Q: The target is an EthD domain-containing protein from Actinomycetes.

Target sequence: MPKNYYVVHSNPVEGREDEYNDWYTNQHLKDVIAVPGFVSAQRYIASDVNEDAPFRYMALYELEGDATEALARMSEAVAQGMVLSDSLHTTFSAVVYDELTPLITND

Starting binder: NPPQTAASVLMSLLLQFREIRKDAEEKGLSEEEIREQVEQAIQDALAKLEKVPNLSDEMRQKFRDIIERANEIFLPQALEELAEREAQ

The two are predicted to dock like this:
């Protein structure tokens, strides 16, 4: 089955990075994957190999089933009061990527 | 600014609501000012939603309904907070 991913890039509000990471890691990931159609979540931080990254953090969510319906269910949960920390910066990027190729390895 | 997904339109709206709530407290916005800013944020979100590509009419209507429900939840909460501040 092709895999689809919801990829969210975001930043903390200046000076509130610890609060943002605590909320995101210990609450938000669990809230999002509780939504039907979101089956796993993992967070990443921009590597020191980058000079300038527009977003410091990325969350990767695996989707199962129809992506648009999963996003509608997530949007309803957010509208109904999913906690969004005040430490989350208002700018973000959130895009769905559909699997395009098979997995290619170097072995 | 090209449209993102329908979900990102809603998320942006809820972040705008958060900023309106903060402004209401910090700047002492009146009930009329709160209602006006919320209405503008809703209209802007609906306009962005109409520009999201590759969305069926059924799904577009579903996201419209979600945006309107978000208003039905947020606005009473913001006005209740205003009333509580004025009662102190």
């Amino acid at each position: 089955m092709p895999k689809n991913y919801y990829v969210v890039h975001s930043n903390p509000v200046e000076g509130r990075e610890d609060e943002y990471n605590d909320w995101y890691t210990n609450q938000h990931l669990k809230d999002v994957i509780a939504v039907p159609g979101f089956v796993s979540a993992q967070r990443y931080i921009a590597s020191d190999v980058n000079e300038d990254a527009p977003f410091r953090y990325m969350a990767l969510y695996e989707l199962e089933g129809d992506a648009t319906e999963a996003l509608a269910r997530m949007s309803e949960a957010v509208a109904q009061g999913m906690v969004l920390s005040d430490s989350l910066h208002t700018t973000f990027s959130a895009v769905v990527y559909d699997e395009l190729t098979p997995l290619i390895t170097n072995d | 600014n090209p449209p993102q997904t329908a979900a990102s339109v809603l998320m942006s709206l809820l972040l705008q609501f958060r900023e309106i709530r903060k402004d209401a407290e910090e700047k002492g916005l009146s009930e009329e000012e709160i209602r006006e800013q919320v209405e503008q944020a809703i209209q802007d979100a609906l306009a962005k939603l109409e520009k999201v590509p590759n969305l069926s009419d059924e799904m577009r209507q579903k996201f419209r309904d979600i945006i309107e429900r978000a208003n039905e939840i947020f606005l009473p909460q913001a006005l209740e907070e205003l009333a509580e501040r004025e009662a102190q």

A: The structures here are computer models, and every effect on binding is predicted from them, not measured.

Q: Before I put R18I on the order sheet, tell me: is it predicted to hurt binding?

A: No, it is predicted to help greatly, and it becomes the running best. R18, on the binder's first helix, hydrogen-bonds to the backbone of target loop residues S85 and L88 and rests against D86. Isoleucine trades these for hydrophobic contact with target L84, and the binder shifts. Its T5 and A7 leave target L71 for A94, where T5 hydrogen-bonds to the backbone, while its L10 gains L71 and its M11 loses L84. The benefit may owe as much to this repositioning as to isoleucine itself.

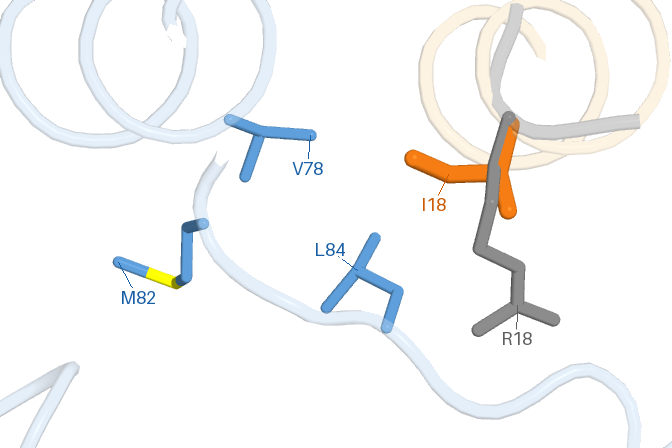
R18I beside target V78, M82 and L84, with the old side chain gray, the new one orange and target residues blue. Only one of the repeated predictions is pictured each time, with dashes for its possible hydrogen bonds; the text goes by what most predictions agree on, which may be fewer bonds.

Q: Suppose I introduce P3H. What happens to binding?

A: Predicted binding decreases, so P3 stays. Neither proline nor histidine holds a steady target contact from the binder's opening loop. Binder R69 gains packing against target E76, but the contacts do not explain the decline.

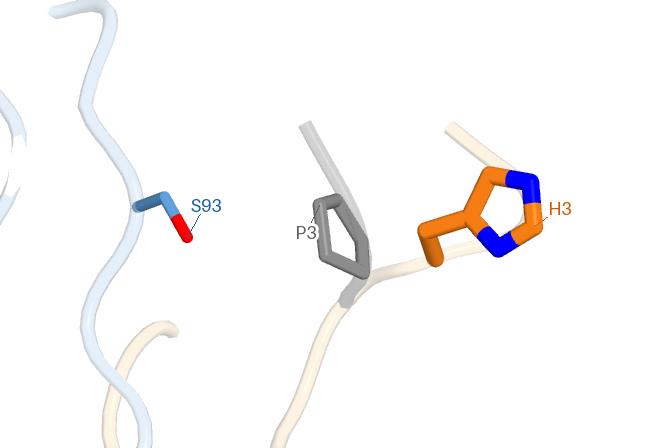
P3H with target S93.

Q: Weaker or stronger: the binder with R21Y?

A: Much weaker, by prediction. R21, on the binder's first helix, donates a hydrogen bond to the backbone of target A79. With tyrosine, the binder has no reliable placement. A stiff aromatic ring probably cannot reproduce the reach and bonding geometry of arginine, which is kept.

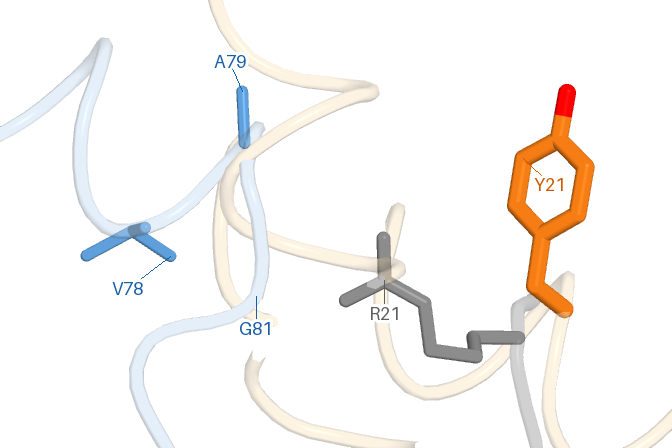
R21Y near target V78, A79 and G81.

Q: Is it true that A7Y+I66S would leave binding unaffected?

A: No, predicted binding drops sharply, and neither edit is kept. Binder A7 sits against target A94, and I66, on the binder's third helix, against target A72. The variant yields no trustworthy complex. Tyrosine may crowd a tight spot, or serine may remove useful hydrophobic surface, but the pair cannot be disentangled.

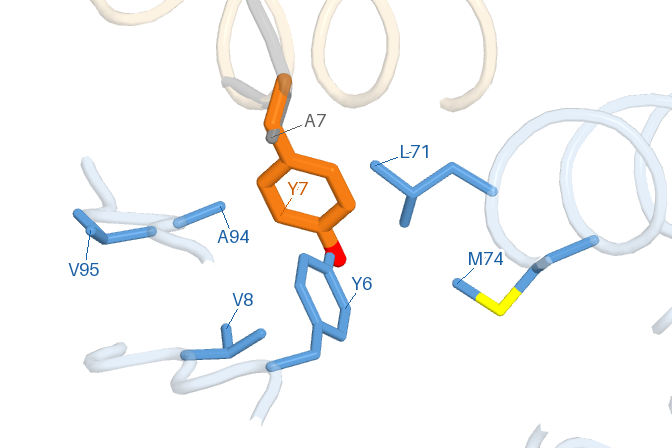
A7Y among target Y6, V8, L71, M74, A94 and V95.

Q: Before I order R69Q, does it hurt binding?

A: Yes, predicted binding suffers, so R69 stays. This third-helix arginine forms a salt bridge with target E76, whereas neutral glutamine hydrogen-bonds to target Q80. The binder also moves: its P3 and Q4 meet target strand and loop residues A94, V95 and F92, while its T5 and A7 lose A94 and its L10 loses L71. Both the missing charge and the movement could contribute.

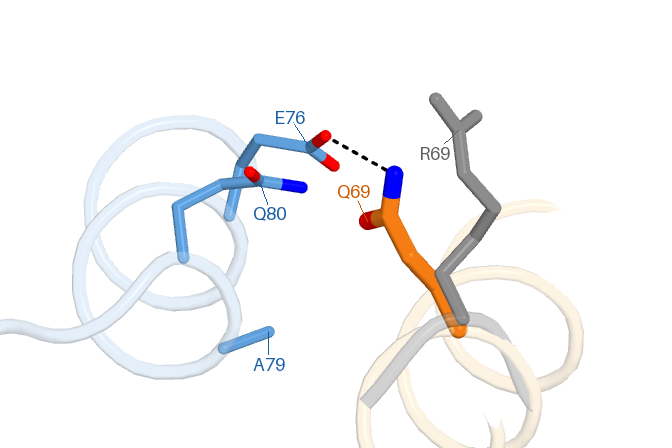
R69Q with target E76, A79 and Q80.

Q: What happens to binding if I introduce F63N+I73N?

A: It decreases steeply in the prediction, and both are discarded. On the binder's third helix, F63 covers target T68 and L71, and I73 lies against target E76, A79 and Q80. With two asparagines, no dependable binding position emerges. Losing nonpolar cover along the target helix is a plausible cause, though either edit could dominate.

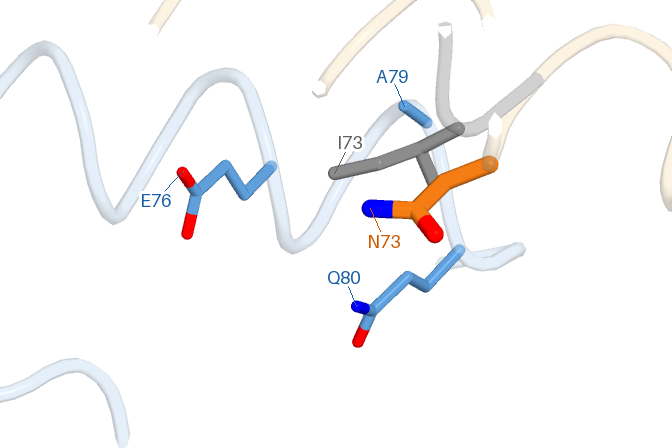
I73N with target E76, A79 and Q80.

Q: Weaker or stronger with A7P?

A: Stronger, as modelled, and A7P joins R18I in the running best. Alanine touches target A94, while proline spans both A94 and L71. Binder I66 also gains target T68, and binder R69 adds a salt bridge to target E69. Proline is often tolerated in a helix's first turn, and here it may steady the backbone while filling space.

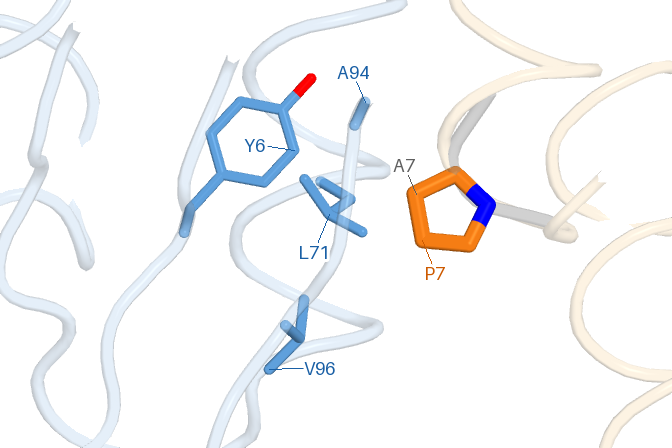
A7P among target Y6, L71, A94 and V96.

Q: Is it true that M11F would leave binding unaffected?

A: Yes, essentially unaffected in the prediction, so it is not adopted. Methionine on the binder's first helix contacts target V8 and F92. Phenylalanine keeps F92 and exchanges V8 for L88, apparently an even trade within a hydrophobic patch.

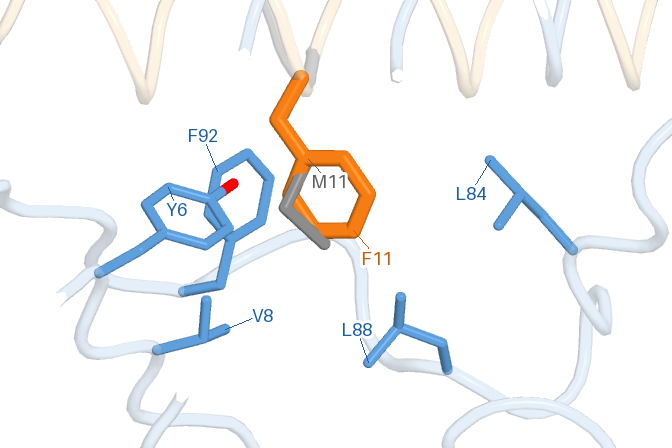
M11F among target Y6, V8, L84, L88 and F92.

Q: Before L15M+M59Q goes on the order sheet, does it hurt binding?

A: No, it is predicted to be essentially neutral, and the running best stands. At binder position 15, methionine retains target L88 and F92 but exchanges L84 for T90. At 59, on the third helix, glutamine replaces packing on target T68 with a hydrogen bond to it. Other contacts come and go, including the loss of binder R69's bridge to target E69. The edits may each be harmless, or they may cancel.

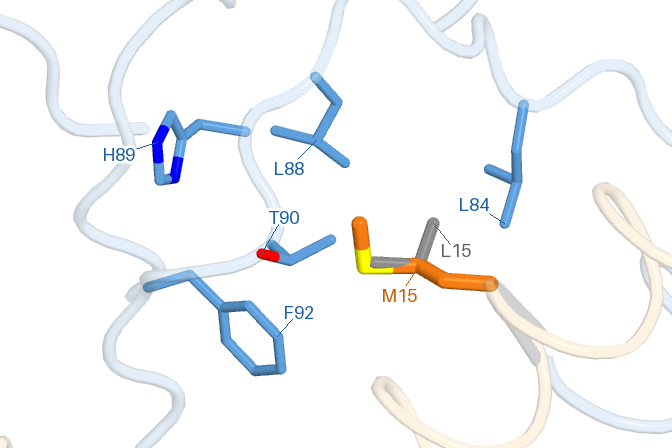
L15M among target L84, L88, H89, T90 and F92.

Q: Suppose I introduce P7V. What happens to binding?

A: Predicted binding decreases, so P7 stays. Valine keeps proline's contacts with target L71 and A94 and even adds Y6, so lost contacts are not the explanation. Proline's shape or backbone rigidity may matter more than the extra contact.

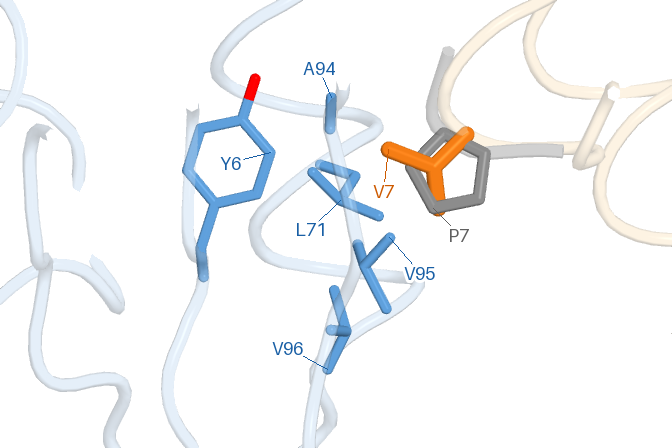
P7V among target Y6, L71, A94, V95 and V96.

Q: Weaker or stronger: the binder with N1L?

A: Neither, according to the prediction, and it is not kept. At the binder's very tip, asparagine and leucine both merely graze target T91. A hydrophobic side chain probably offers little where it is hardly buried.

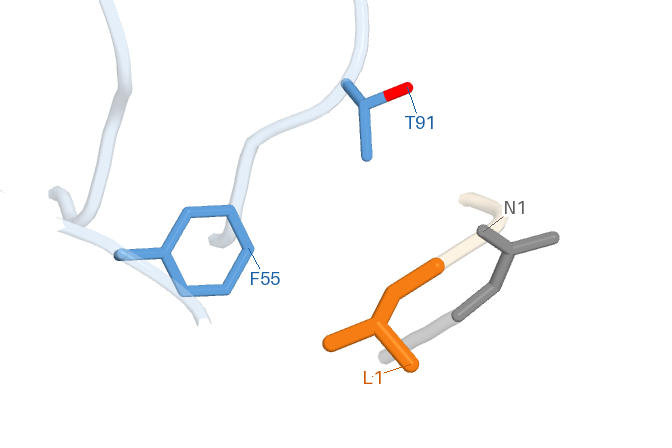
N1L with target F55 and T91.

Q: Would L14Y+M59Q leave binding unaffected?

A: Yes, predicted binding is about the same, so neither is carried forward. Binder L14 lies against target S75 and V78. Tyrosine keeps both, adds M74 and L84, and hydrogen-bonds to the S75 backbone, while binder Q59 again bonds to target T68. However, binder L10, L15 and I18 lose target S75, L84 and V78 respectively. The larger ring may be taking over its neighbors' contacts, with little net gain.

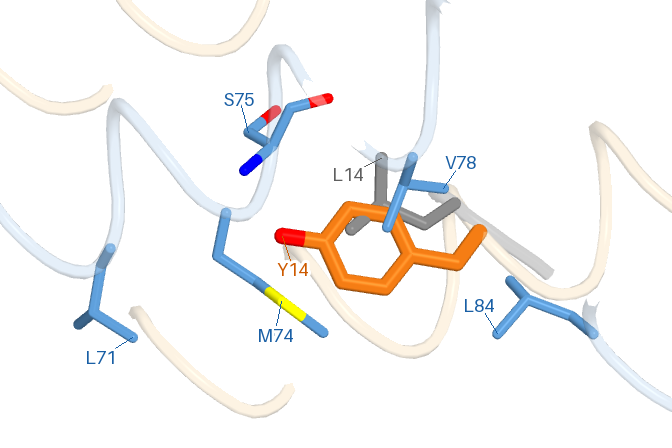
L14Y among target L71, M74, S75, V78 and L84.

Q: Before I order S8F+F74K, does it hurt binding?

A: Yes, predicted binding suffers badly, and both are dropped. Binder S8, on the first helix, sits against target F92, and binder F74, on the third, against target A79. The variant has no credible docked arrangement. Phenylalanine could be too bulky at 8, or lysine ill suited to a nonpolar contact at 74, but neither is singled out.

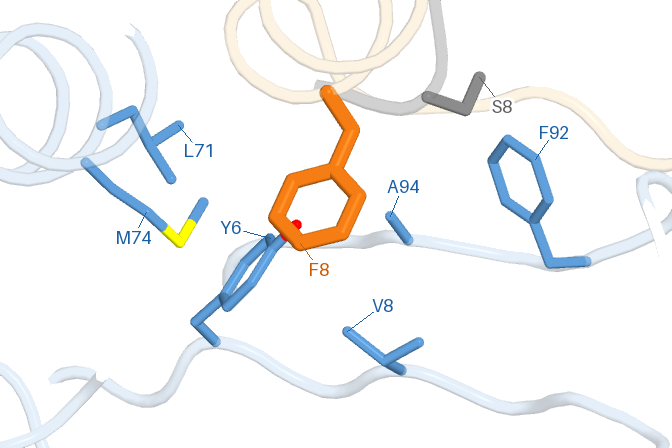
S8F among target Y6, V8, L71, M74, F92 and A94.

Q: What happens to binding with R21E+R69I?

A: It falls a long way in the prediction, so both arginines stay. Binder R21 bonds to the target A79 backbone, and binder R69 bridges to target E69 and E76. Glutamate cannot donate that hydrogen bond, isoleucine cannot pair with acids, and the model gives no convincing placement. Each position has already lost ground with a different single edit, so both may contribute.

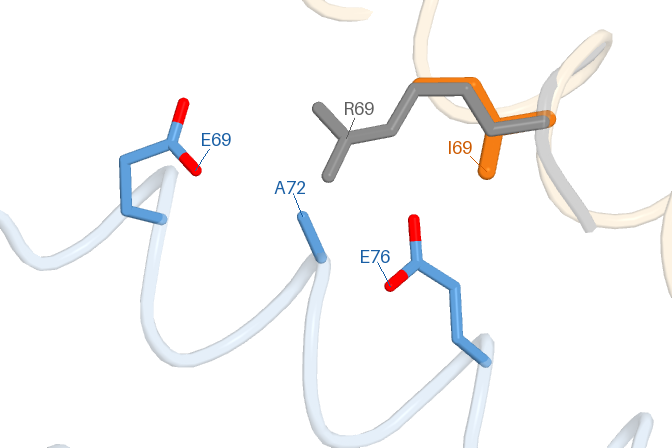
R69I with target E69, A72 and E76.

Q: Weaker or stronger with L10Q?

A: Weaker, as computed, so L10 remains. This first-helix leucine rests on target L71 and S75. Glutamine keeps both and adds a hydrogen bond to the L71 backbone, but binder F63 loses target T68. The new bond probably fails to repay the cost of burying a polar amide.

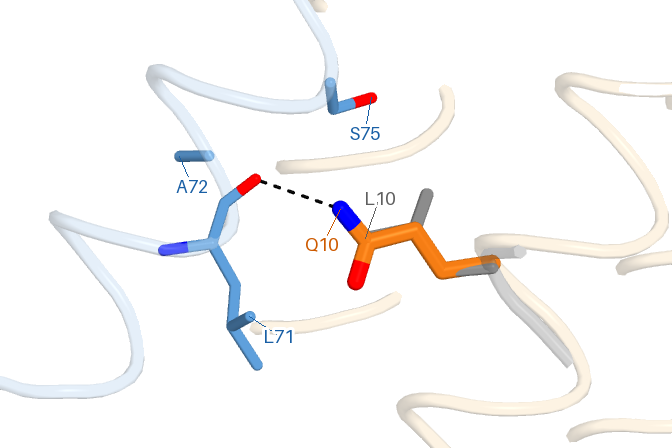
L10Q with target L71, A72 and S75.

Q: Is it true that F74E would leave binding unaffected?

A: No, predicted binding drops, and F74 is retained. Phenylalanine packs against target A79, which glutamate only brushes. Binder I18 also loses target V78, and binder Q77 loses target Q80. A charged group seems a poor substitute for a ring against alanine's methyl group.

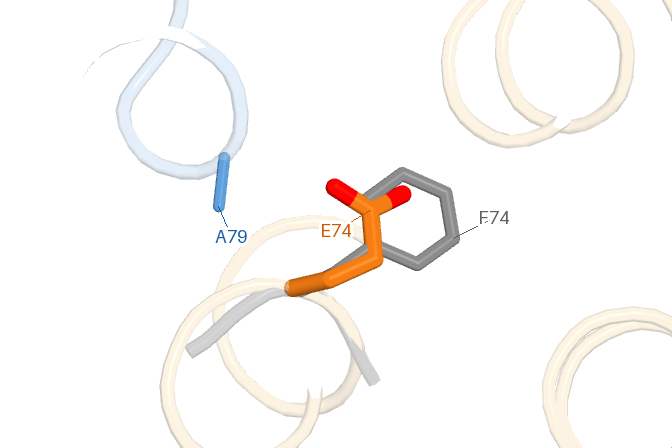
F74E with target A79.

Q: Before I put M11L+I18R on the order sheet, does it hurt binding?

A: No, it is predicted to help, and both enter the running best. Leucine at binder position 11 keeps target F92 but gives up V8. The restored R18 loses target V78, keeps L84, packs against S85 and D86, hydrogen-bonds to the S85 and L88 backbone, and forms a salt bridge with D86. Binder F17 gains target A79 and binder K22 reaches D86, although binder E19 comes near that same acid and L15 loses target L84 and L88.

Neither edit can take sole credit. Still, removing this arginine was favorable in the first trial, so its value seems to depend on its surroundings, which now include binder P7 and L11.

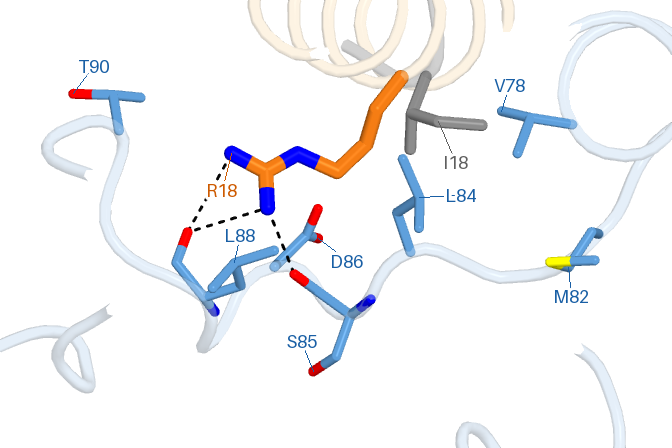
I18R among target V78, M82, L84, S85, D86, L88 and T90.

Q: Suppose I introduce R69K. What happens to binding?

A: Predicted binding stays put, and R69 is kept. Arginine's salt bridge with target E76 gives way to simple packing by lysine. Since glutamine fared worse earlier, positive charge near this acid may matter more than the exact bridge.

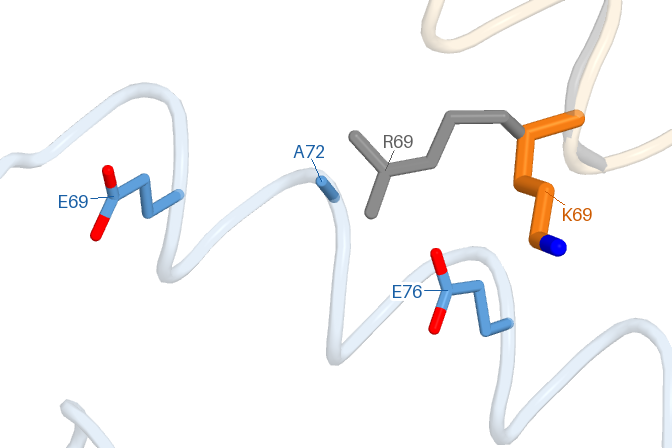
R69K with target E69, A72 and E76.

Q: Weaker or stronger: the binder with E39G?

A: Neither, by prediction, and it is not adopted. Position 39 is on the binder's second helix, where neither residue has a lasting target contact. Glycine tends to destabilize helices, but no cost is apparent here.

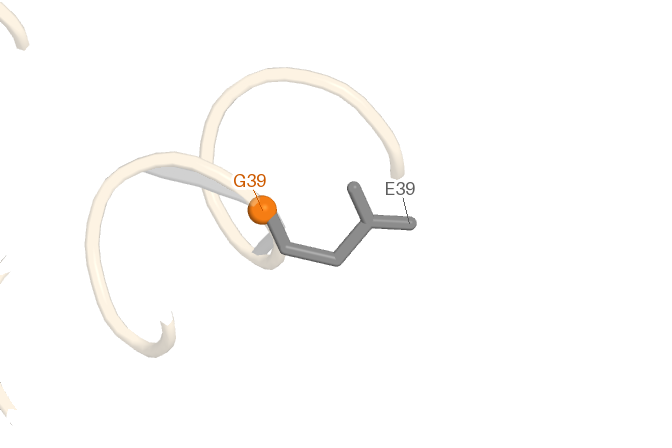
E39G, with no target residue close enough to draw.

Q: Which design is best overall?

A: The one carrying A7P+M11L relative to the start, with arginine back at 18. Its predicted binding is far better than the starting binder's, and its interface is modelled with confidence.

Final binder: NPPQTAPSVLLSLLLQFREIRKDAEEKGLSEEEIREQVEQAIQDALAKLEKVPNLSDEMRQKFRDIIERANEIFLPQALEELAEREAQ

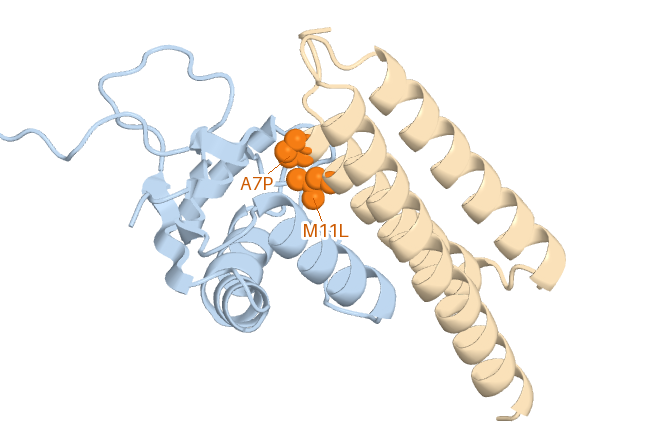
The whole final complex, with the target pale blue, the binder pale orange and side chains that differ from the start as orange spheres.

Q: What does this target want from a binder?

A: The predictions favor a largely nonpolar face on the binder's first helix. Proline at 7 suits target L71 and A94 better than alanine or valine, and leucine at 10 suits target L71 and S75 better than glutamine. Binder positions 11 and 15 put hydrophobic side chains on target F92, and 14 puts one on V78, with some apparent freedom in size. On the third helix, binder F63, I66, I73 and F74 cover the target helix from T68 to Q80, though only F74 is tested alone.

Around that core, they favor positive side chains: binder R21 at the target A79 backbone, arginine or lysine at 69 near target E76 and, in the final setting, R18 at the target loop around D86.

They argue against replacing R21, neutralizing position 69, putting histidine at 3, or making the nonpolar contacts at 10 and 74 polar. Bulky rings at 7 or 8 are suspect too, though only on evidence from paired edits. Extra contacts or hydrogen bonds alone do not ensure better predicted binding.